Engineer: The surface to cover is a mostly helical patch, with a cluster of phenylalanines among polar and charged side chains, on a Brachyspira nucleotidyltransferase substrate binding protein of the HI0074 family.

The target sequence is: MKDALFLRFFMILNLDSLKKSITALEKSINVYDRIKTDDEDLILTIRSGVIQNFEVAFEQSWKFIQRWLNENINPDITSGITKKELFRLAAKHLLIDDVEKWIRFKDARNYTSHIYSNEVSLEVINEASAFLPYAKYLLKRLEENNE

The starting minibinder, 94 residues long, is: MTEEERKRALRKRLRKYYQLAPAYRRRIRRSKDLEEIVRLLKEEIKVNKKIIKVLKELGDEEEVRNQLKAVERNLKFVREFAKLYKEELKEEKQ

Co-folded model of the target and the binder:
């Protein structure tokens, strides 16, 4: 079946960049969790890597939520809405669980673009580690909808 | 039944419908049969309309608007695929 109408209606999301971002975050968390060193410069460098991977994975996650809603519900559904509203829509459409956790991850992401103190950095690391299973759940939901 | 219990039951029904509509979309995506595609689109529209009815009872006017746009889009595709199917039948008779 080679109908241009069929192609217009049935776009499948390419999830590769989301998958790669989640994998990168997971690997960096695993390195951070395994490291046993007194070298504070090395520890801070690895933390920076985890934080950067969290930023990318979080950004990819909400962008793919937006794309899924636009493709599967209607192209205007996410126009002019906040990220809080986006996560509420995502939960209504069964892409995520626990809107409040996603709002907390949004707040943690905002901290990464401002100031890095040891206390803020550790809080962000903890949120990045907590984010990983929620990102994996989202990816699983998106993959199930492609099947 | 309290108002909270009624709303909880309505939201439980919505979760079921929100699972069902994408399942129809996936079946449509896999189909190579124009008649089946039209039939499944009509079934998805029925689910969209059930969602709208429950959303109106919950007072979620914004999501009603979103679902009305989804129904409009799906109705356009029903017309397009039905036209294609009728053309296919004419070619087979010739």
């Amino acid at each position: 079946m080679k109908d241009a109408l069929f192609l217009r209606f049935f776009m499948i999301l390419n999830l590769d960049s989301l998958k790669k971002s989640i994998t990168a975050l997971e690997k960096s968390i695993n390195v951070y969790d395994r490291i046993k060193t007194d070298d504070e410069d090395l520890i801070l460098t690895i933390r920076s890597g985890v934080i950067q991977n969290f930023e990318v994975a979080f950004e990819q996650s909400w962008k793919f939520i937006q794309r899924w809603l636009n493709e599967n519900i209607n192209p205007d559904i996410t126009s002019g809405i906040t990220k809080k509203e986006l996560f509420r829509l995502a939960a209504k459409h069964l892409l995520i669980d626990d809107v409040e956790k996603w709002i907390r991850f949004k707040d943690a992401r905002n901290y990464t673009s401002h100031i890095y103190s040891n206390e803020v950095s550790l809080e962000v690391i903890n949120e990045a580690s907590a984010f990983l299973p929620y990102a994996k759940y989202l990816l699983k939901r998106l993959e199930e909808n492609n099947e | 039944m309290t108002e909270e219990e009624r709303k909880r039951a309505l939201r439980k029904r919505l979760r079921k419908y929100y699972q069902l509509a994408p399942a129809y979309r996936r079946r449509i995506r896999r189909s190579k049969d124009l008649e089946e595609i039209v039939r499944l689109l009509k079934e998805e529209i029925k689910v969209n309309k059930k969602i709208i009815k429950v959303l109106k009872e919950l007072g979620d006017e914004e999501e009603v608007r979103n679902q009305l746009k989804a129904v409009e889009r799906n109705l356009k595709f029903v017309r397009e695929f039905a036209k294609l199917y009728k053309e296919e039948l004419k070619e087979e008779k010739q």

How do they meet?

Analyst: Mainly through binder helices 1 and 3, which cover target F9 and F10, the stretch from E71 to I77, K92 to L94, and the C-terminus. Every structure here is computed, so each effect on binding is a prediction, not a measurement.

Engineer: Call the best design so far the parent. What is the expected outcome of the binder swap D60E?

Analyst: Likely much impaired relative to the parent. D60, in a binder loop, forms a salt bridge with target K92. Glutamate keeps the charge and adds one methylene, yet the design has no reliable bound pose, so the cause is unclear.

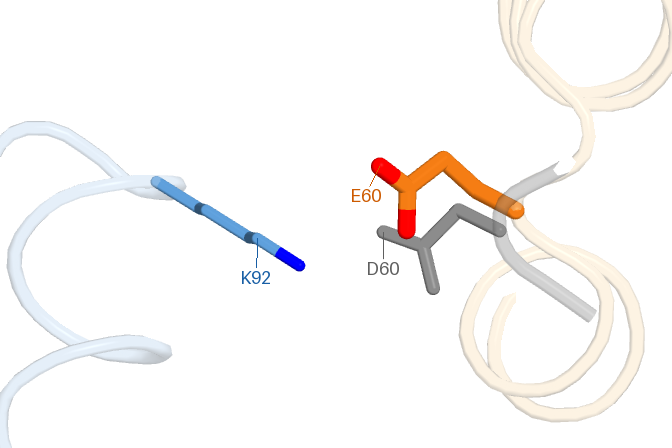
D60E beside target K92, with the old side chain gray, the new one orange and the target blue. Dashes in these pictures mark polar contacts in a single prediction; the text goes by what most predictions agree on, which may be fewer bonds.

Engineer: What does R29Y do to affinity?

Analyst: It is predicted to reduce it sharply. R29, on helix 1, lies against target F10 and I12 and hydrogen-bonds to the backbone of target N145. With tyrosine, no convincing complex emerges. The site may need arginine's flexible stem and polar tip together.

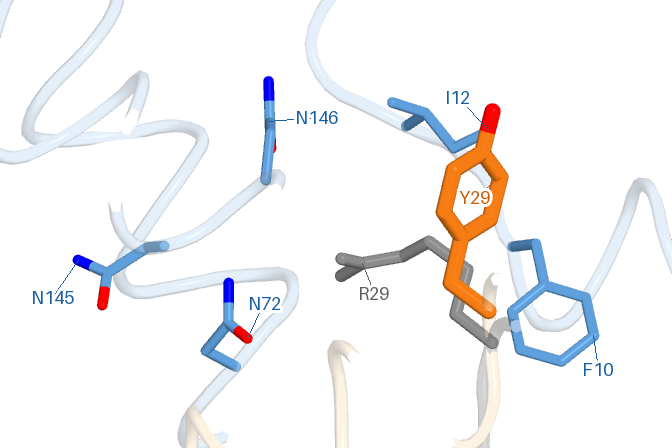
R29Y with target F10, I12 and N145.

Engineer: Does R73W bind more tightly than the parent?

Analyst: Yes, far more tightly in the prediction. On helix 3, arginine's hydrogen bond to the backbone of target E71 gives way to tryptophan resting on target P75. Aromatic rings pack well on proline, which may explain the gain. Binder P22, R25 and R29 also pick up target W68, E71 and N72, respectively, while contacts with target I12 and F6 are lost by binder R29 and I37. This design becomes the parent.

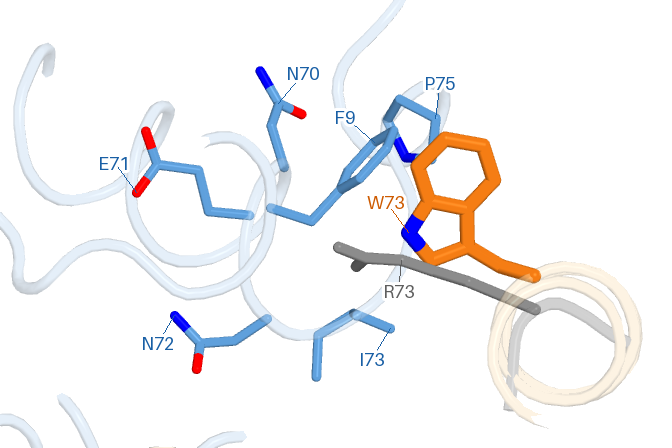
R73W with target E71, P75 and their neighbors.

Engineer: Would A70N bind better or worse?

Analyst: Much worse, as modeled. Both side chains touch target I73 from helix 3, but binder R29 loses its bond to the backbone of target N145. A larger, polar residue may sit poorly against that isoleucine.

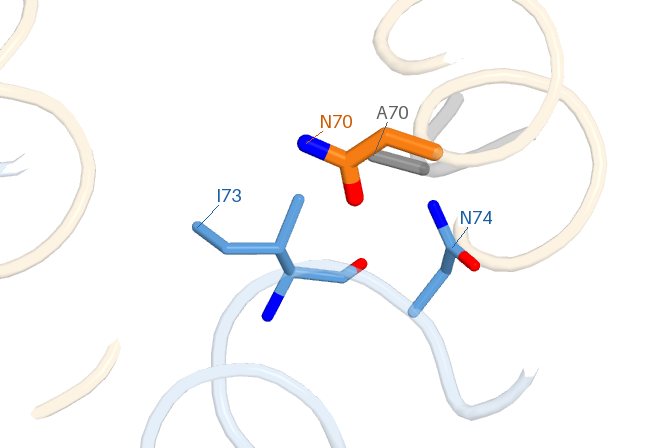
A70N beside target I73 and N74.

Engineer: Rate K12W: helps, hurts, or neutral?

Analyst: Neutral, by prediction. Neither residue at this helix 1 position holds a contact with the target. Binder I28 slips off target F10 at no evident cost, and the parent stays.

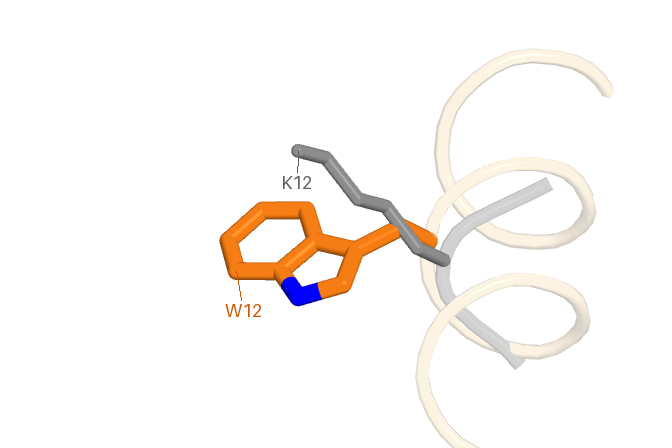
K12W, with no target residue near enough to draw.

Engineer: What is the expected outcome of I28A/L55T/E61Y/F77Y?

Analyst: Likely improved. On helix 3, Y77 reaches target L5 and F9, where the parent's phenylalanine meets only F9. On helix 1, A28 merely grazes target F9 and F10, while binder positions 55 and 61 stay off the interface. Binder R29 moves its backbone bond from target N145 to F9, binder R25 and I37 gain packing on target N72 and F10, and binder E63 loses its bond to target H93. No single swap can take the credit, and all four enter the parent.

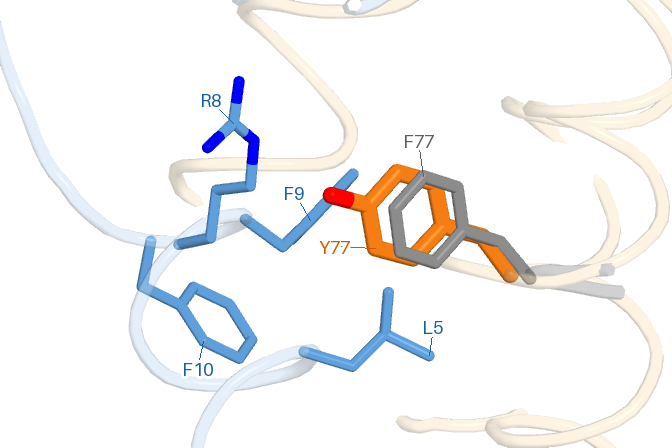
F77Y with target L5, R8, F9 and F10.

Engineer: What does I37L do to affinity?

Analyst: It leaves predicted affinity about the same. From helix 2, leucine touches target F9 as well as F10, and binder Y77 gains a hydrogen bond to target R8. Added contacts need not mean added strength, and the parent keeps isoleucine.

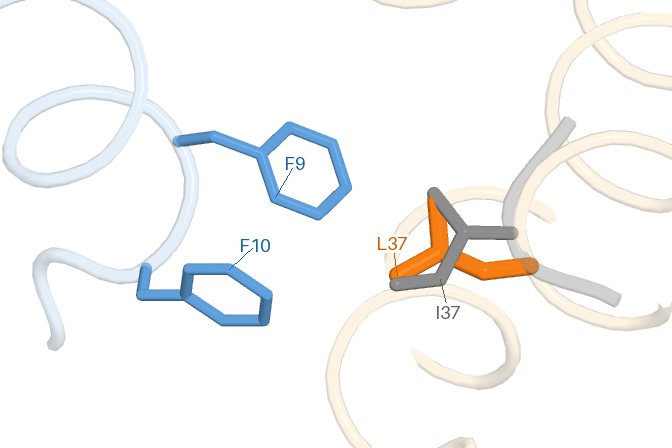
I37L beside target F9 and F10.

Engineer: Does A28V/R30L/S31I/F81W bind more tightly than the parent?

Analyst: No, it is expected to bind far less tightly. V28 meets target F10, but I31 loses serine's faint touch there, and L30 gives up arginine's bonds to the backbone of target N146 and E147. On helix 3, W81 covers target L5 and F10 instead of F6, F9 and F10. Either the lost bonds or the altered aromatic fit could be responsible.

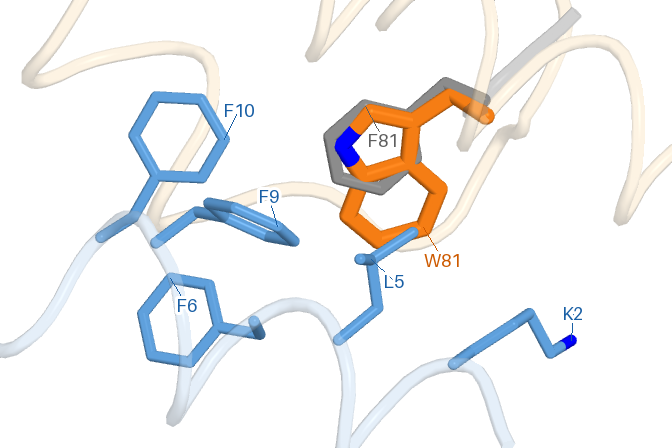
F81W with target L5, F6, F9 and F10.

Engineer: Would R29L/I37Y/E44D/E87D bind better or worse?

Analyst: Far worse in the prediction, with no dependable pose. Leucine cannot reproduce R29's hydrogen bonds to target N72 and the F9 backbone, and tyrosine adds bulk where I37 meets target F10. Binder E44 and E87 only brush the target, so the first two swaps seem likelier causes.

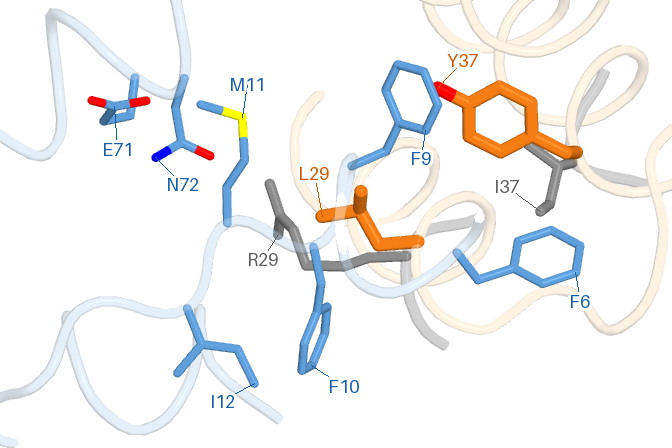
R29L/I37Y with target F9, F10, N72 and nearby residues.

Engineer: Rate A28I/R29K/D60E/W73A: helps, hurts, or neutral?

Analyst: It hurts predicted binding badly. K29 lies on target F6 and F10 without arginine's hydrogen bonds, and A73 hardly reaches target P75. I28 touches target F10 and E60 keeps the salt bridge to target K92, although binder E63 loses its own. The losses at binder positions 29 and 73 are plausible causes, but neither is isolated.

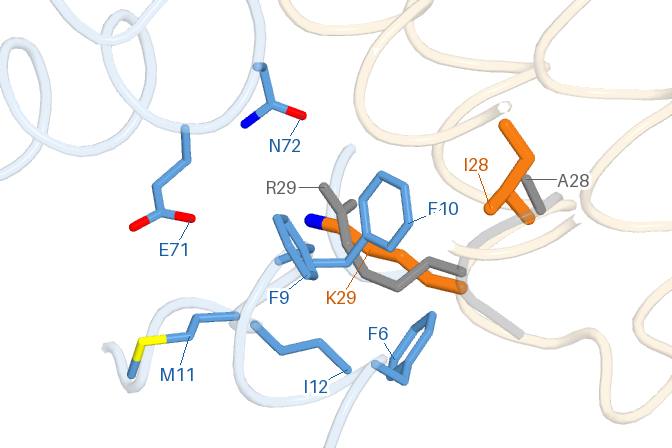
R29K/A28I with target F6, F9, F10 and N72.

Engineer: What is the expected outcome of Y18D/R30K/S31P/A70N?

Analyst: Likely severely impaired. On helix 1, Y18 spans target K92, H93 and L94, whereas aspartate keeps only K92, albeit with a salt bridge. K30 retains the bond to the target backbone at E147 but not N146, and P31 still skims target F10. N70 bonds to target N74, but that swap is already unfavorable alone. The new polar contacts apparently cannot repay the lost packing.

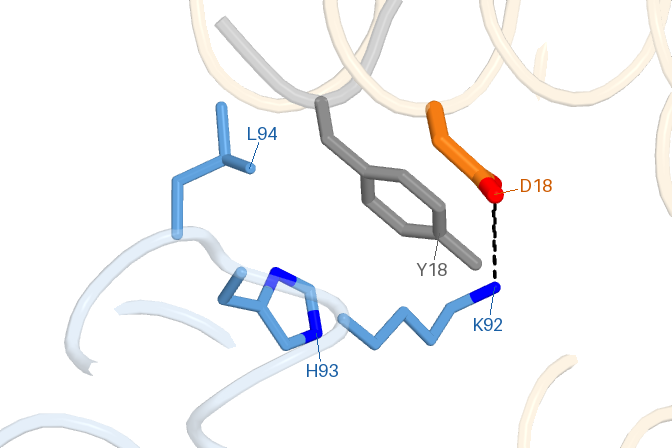
Y18D beside target K92, H93 and L94.

Engineer: What does R26S do to affinity?

Analyst: It leaves it essentially alone, as modeled. On helix 1, arginine rests against and hydrogen-bonds to target N145, and serine bonds to that residue's backbone. A long, charged side chain seems unnecessary here. The parent is unchanged.

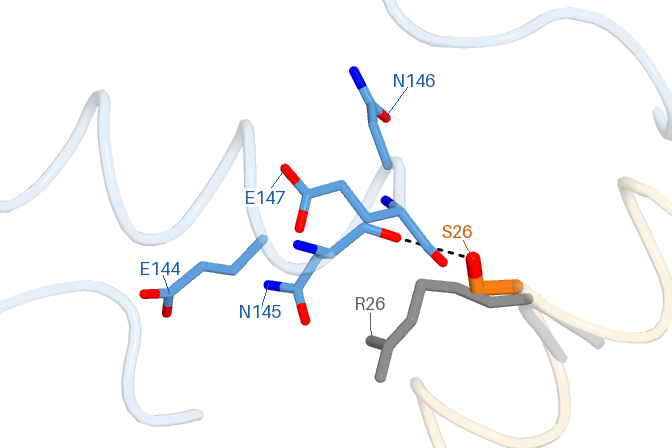
R26S with target E144 through E147.

Engineer: Does R25Y/R29E/D60V/A70L bind more tightly than the parent?

Analyst: No, far less tightly by prediction, and without a credible pose. The swaps remove both arginines that engage target E71 and N72, delete D60's salt bridge to target K92, and enlarge the residue facing target I73. Any of these could contribute.

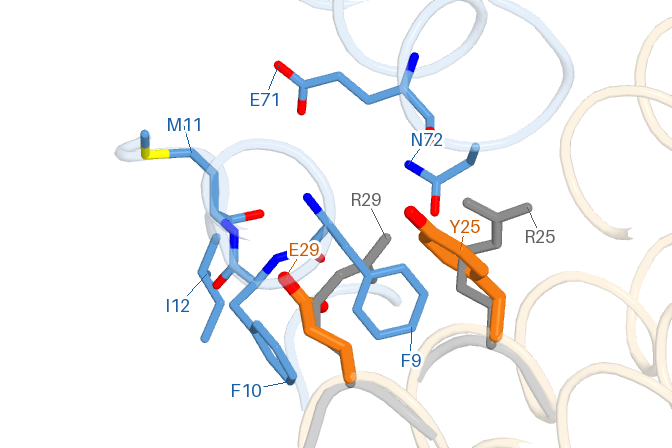
R29E/R25Y laid onto the parent's pose, with target F9, F10, E71 and N72.

Engineer: Would Y18W/E44Q/N66L/W73F bind better or worse?

Analyst: Much worse is the expectation. In the parent, Y18 covers target K92 to L94, N66 meets target N74 and I77, W73 sits on target P75, and E44 is marginal. The design has no trustworthy placement, so contacts cannot explain the drop, but keeping positions 18 and 73 aromatic is not enough.

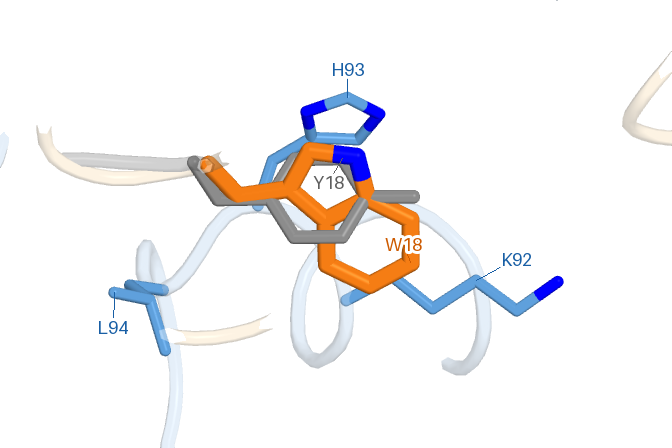
Y18W with target K92, H93 and L94.

Engineer: Rate P22F/R25E/R30F/L41A: helps, hurts, or neutral?

Analyst: It hurts greatly in the prediction, leaving no settled complex. Phenylalanine may crowd the spot where P22 meets target W68. The design also gives up two arginines that bond to the target backbone and shortens the helix 2 leucine lying on target F9.

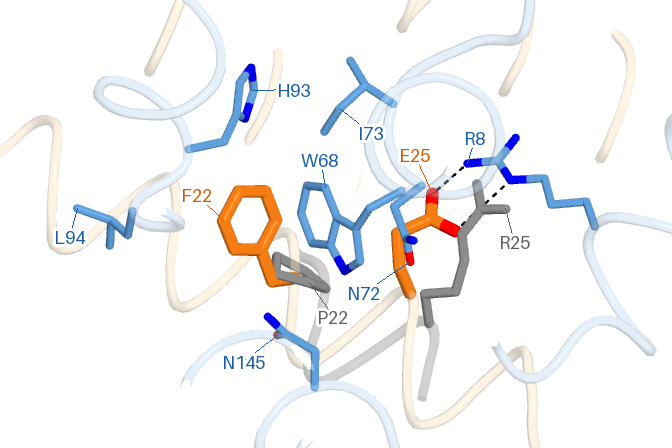
P22F/R25E with target W68, N72 and surrounding residues.

Engineer: What is the expected outcome of R25Y/R26T/R29N/F81Q?

Analyst: Likely heavily impaired, with the pose again uncertain. Polar glutamine replaces a ring nestled among target F6, F9 and F10, and asparagine is probably too short to bridge target F9 and N72 as R29 does. R25's bond to target E71 is also at risk. Since binder position 26 tolerates serine, threonine is a weaker suspect.

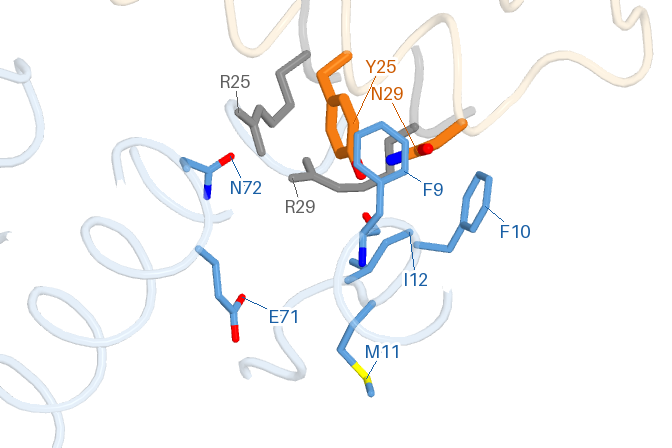
R29N/R25Y overlaid on the parent's pose, with target F9, F10, E71 and N72.

Engineer: Which design is best overall?

Analyst: The one carrying I28A/L55T/E61Y/R73W/F77Y. It is predicted to bind far better than the start, with a confidently modeled interface.

Its sequence is: MTEEERKRALRKRLRKYYQLAPAYRRRARRSKDLEEIVRLLKEEIKVNKKIIKVTKELGDYEEVRNQLKAVEWNLKYVREFAKLYKEELKEEKQ

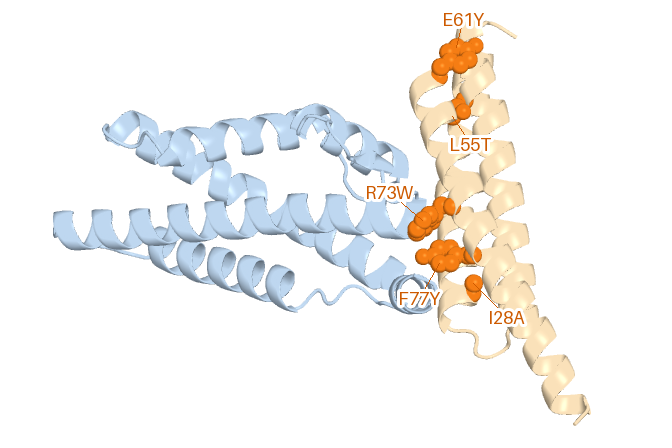
The final complex, with the target pale blue, the binder pale orange and the side chains changed from the start as orange spheres.

Engineer: What does this target want from a binder?

Analyst: The predictions favor hydrophobic cover for target L5, F6, F9 and F10, supplied by binder L41, Y77, F81 and isoleucine or leucine at 37. Single swaps give the clearest preferences on the binder: tryptophan at 73 against target P75, a small alanine at 70 against target I73, aspartate at 60 beside target K92, and arginine at 29 to pack and hydrogen-bond at once. Less directly, combined swaps support keeping binder Y18 and P22 for packing and R25 and R30 for bonds to the target backbone. Binder positions 12 and 26 show some latitude.

The predictions argue against replacing binder R29, putting asparagine at 70, or trading broad packing for an isolated polar contact. Even a swap that preserves charge can carry a large predicted cost.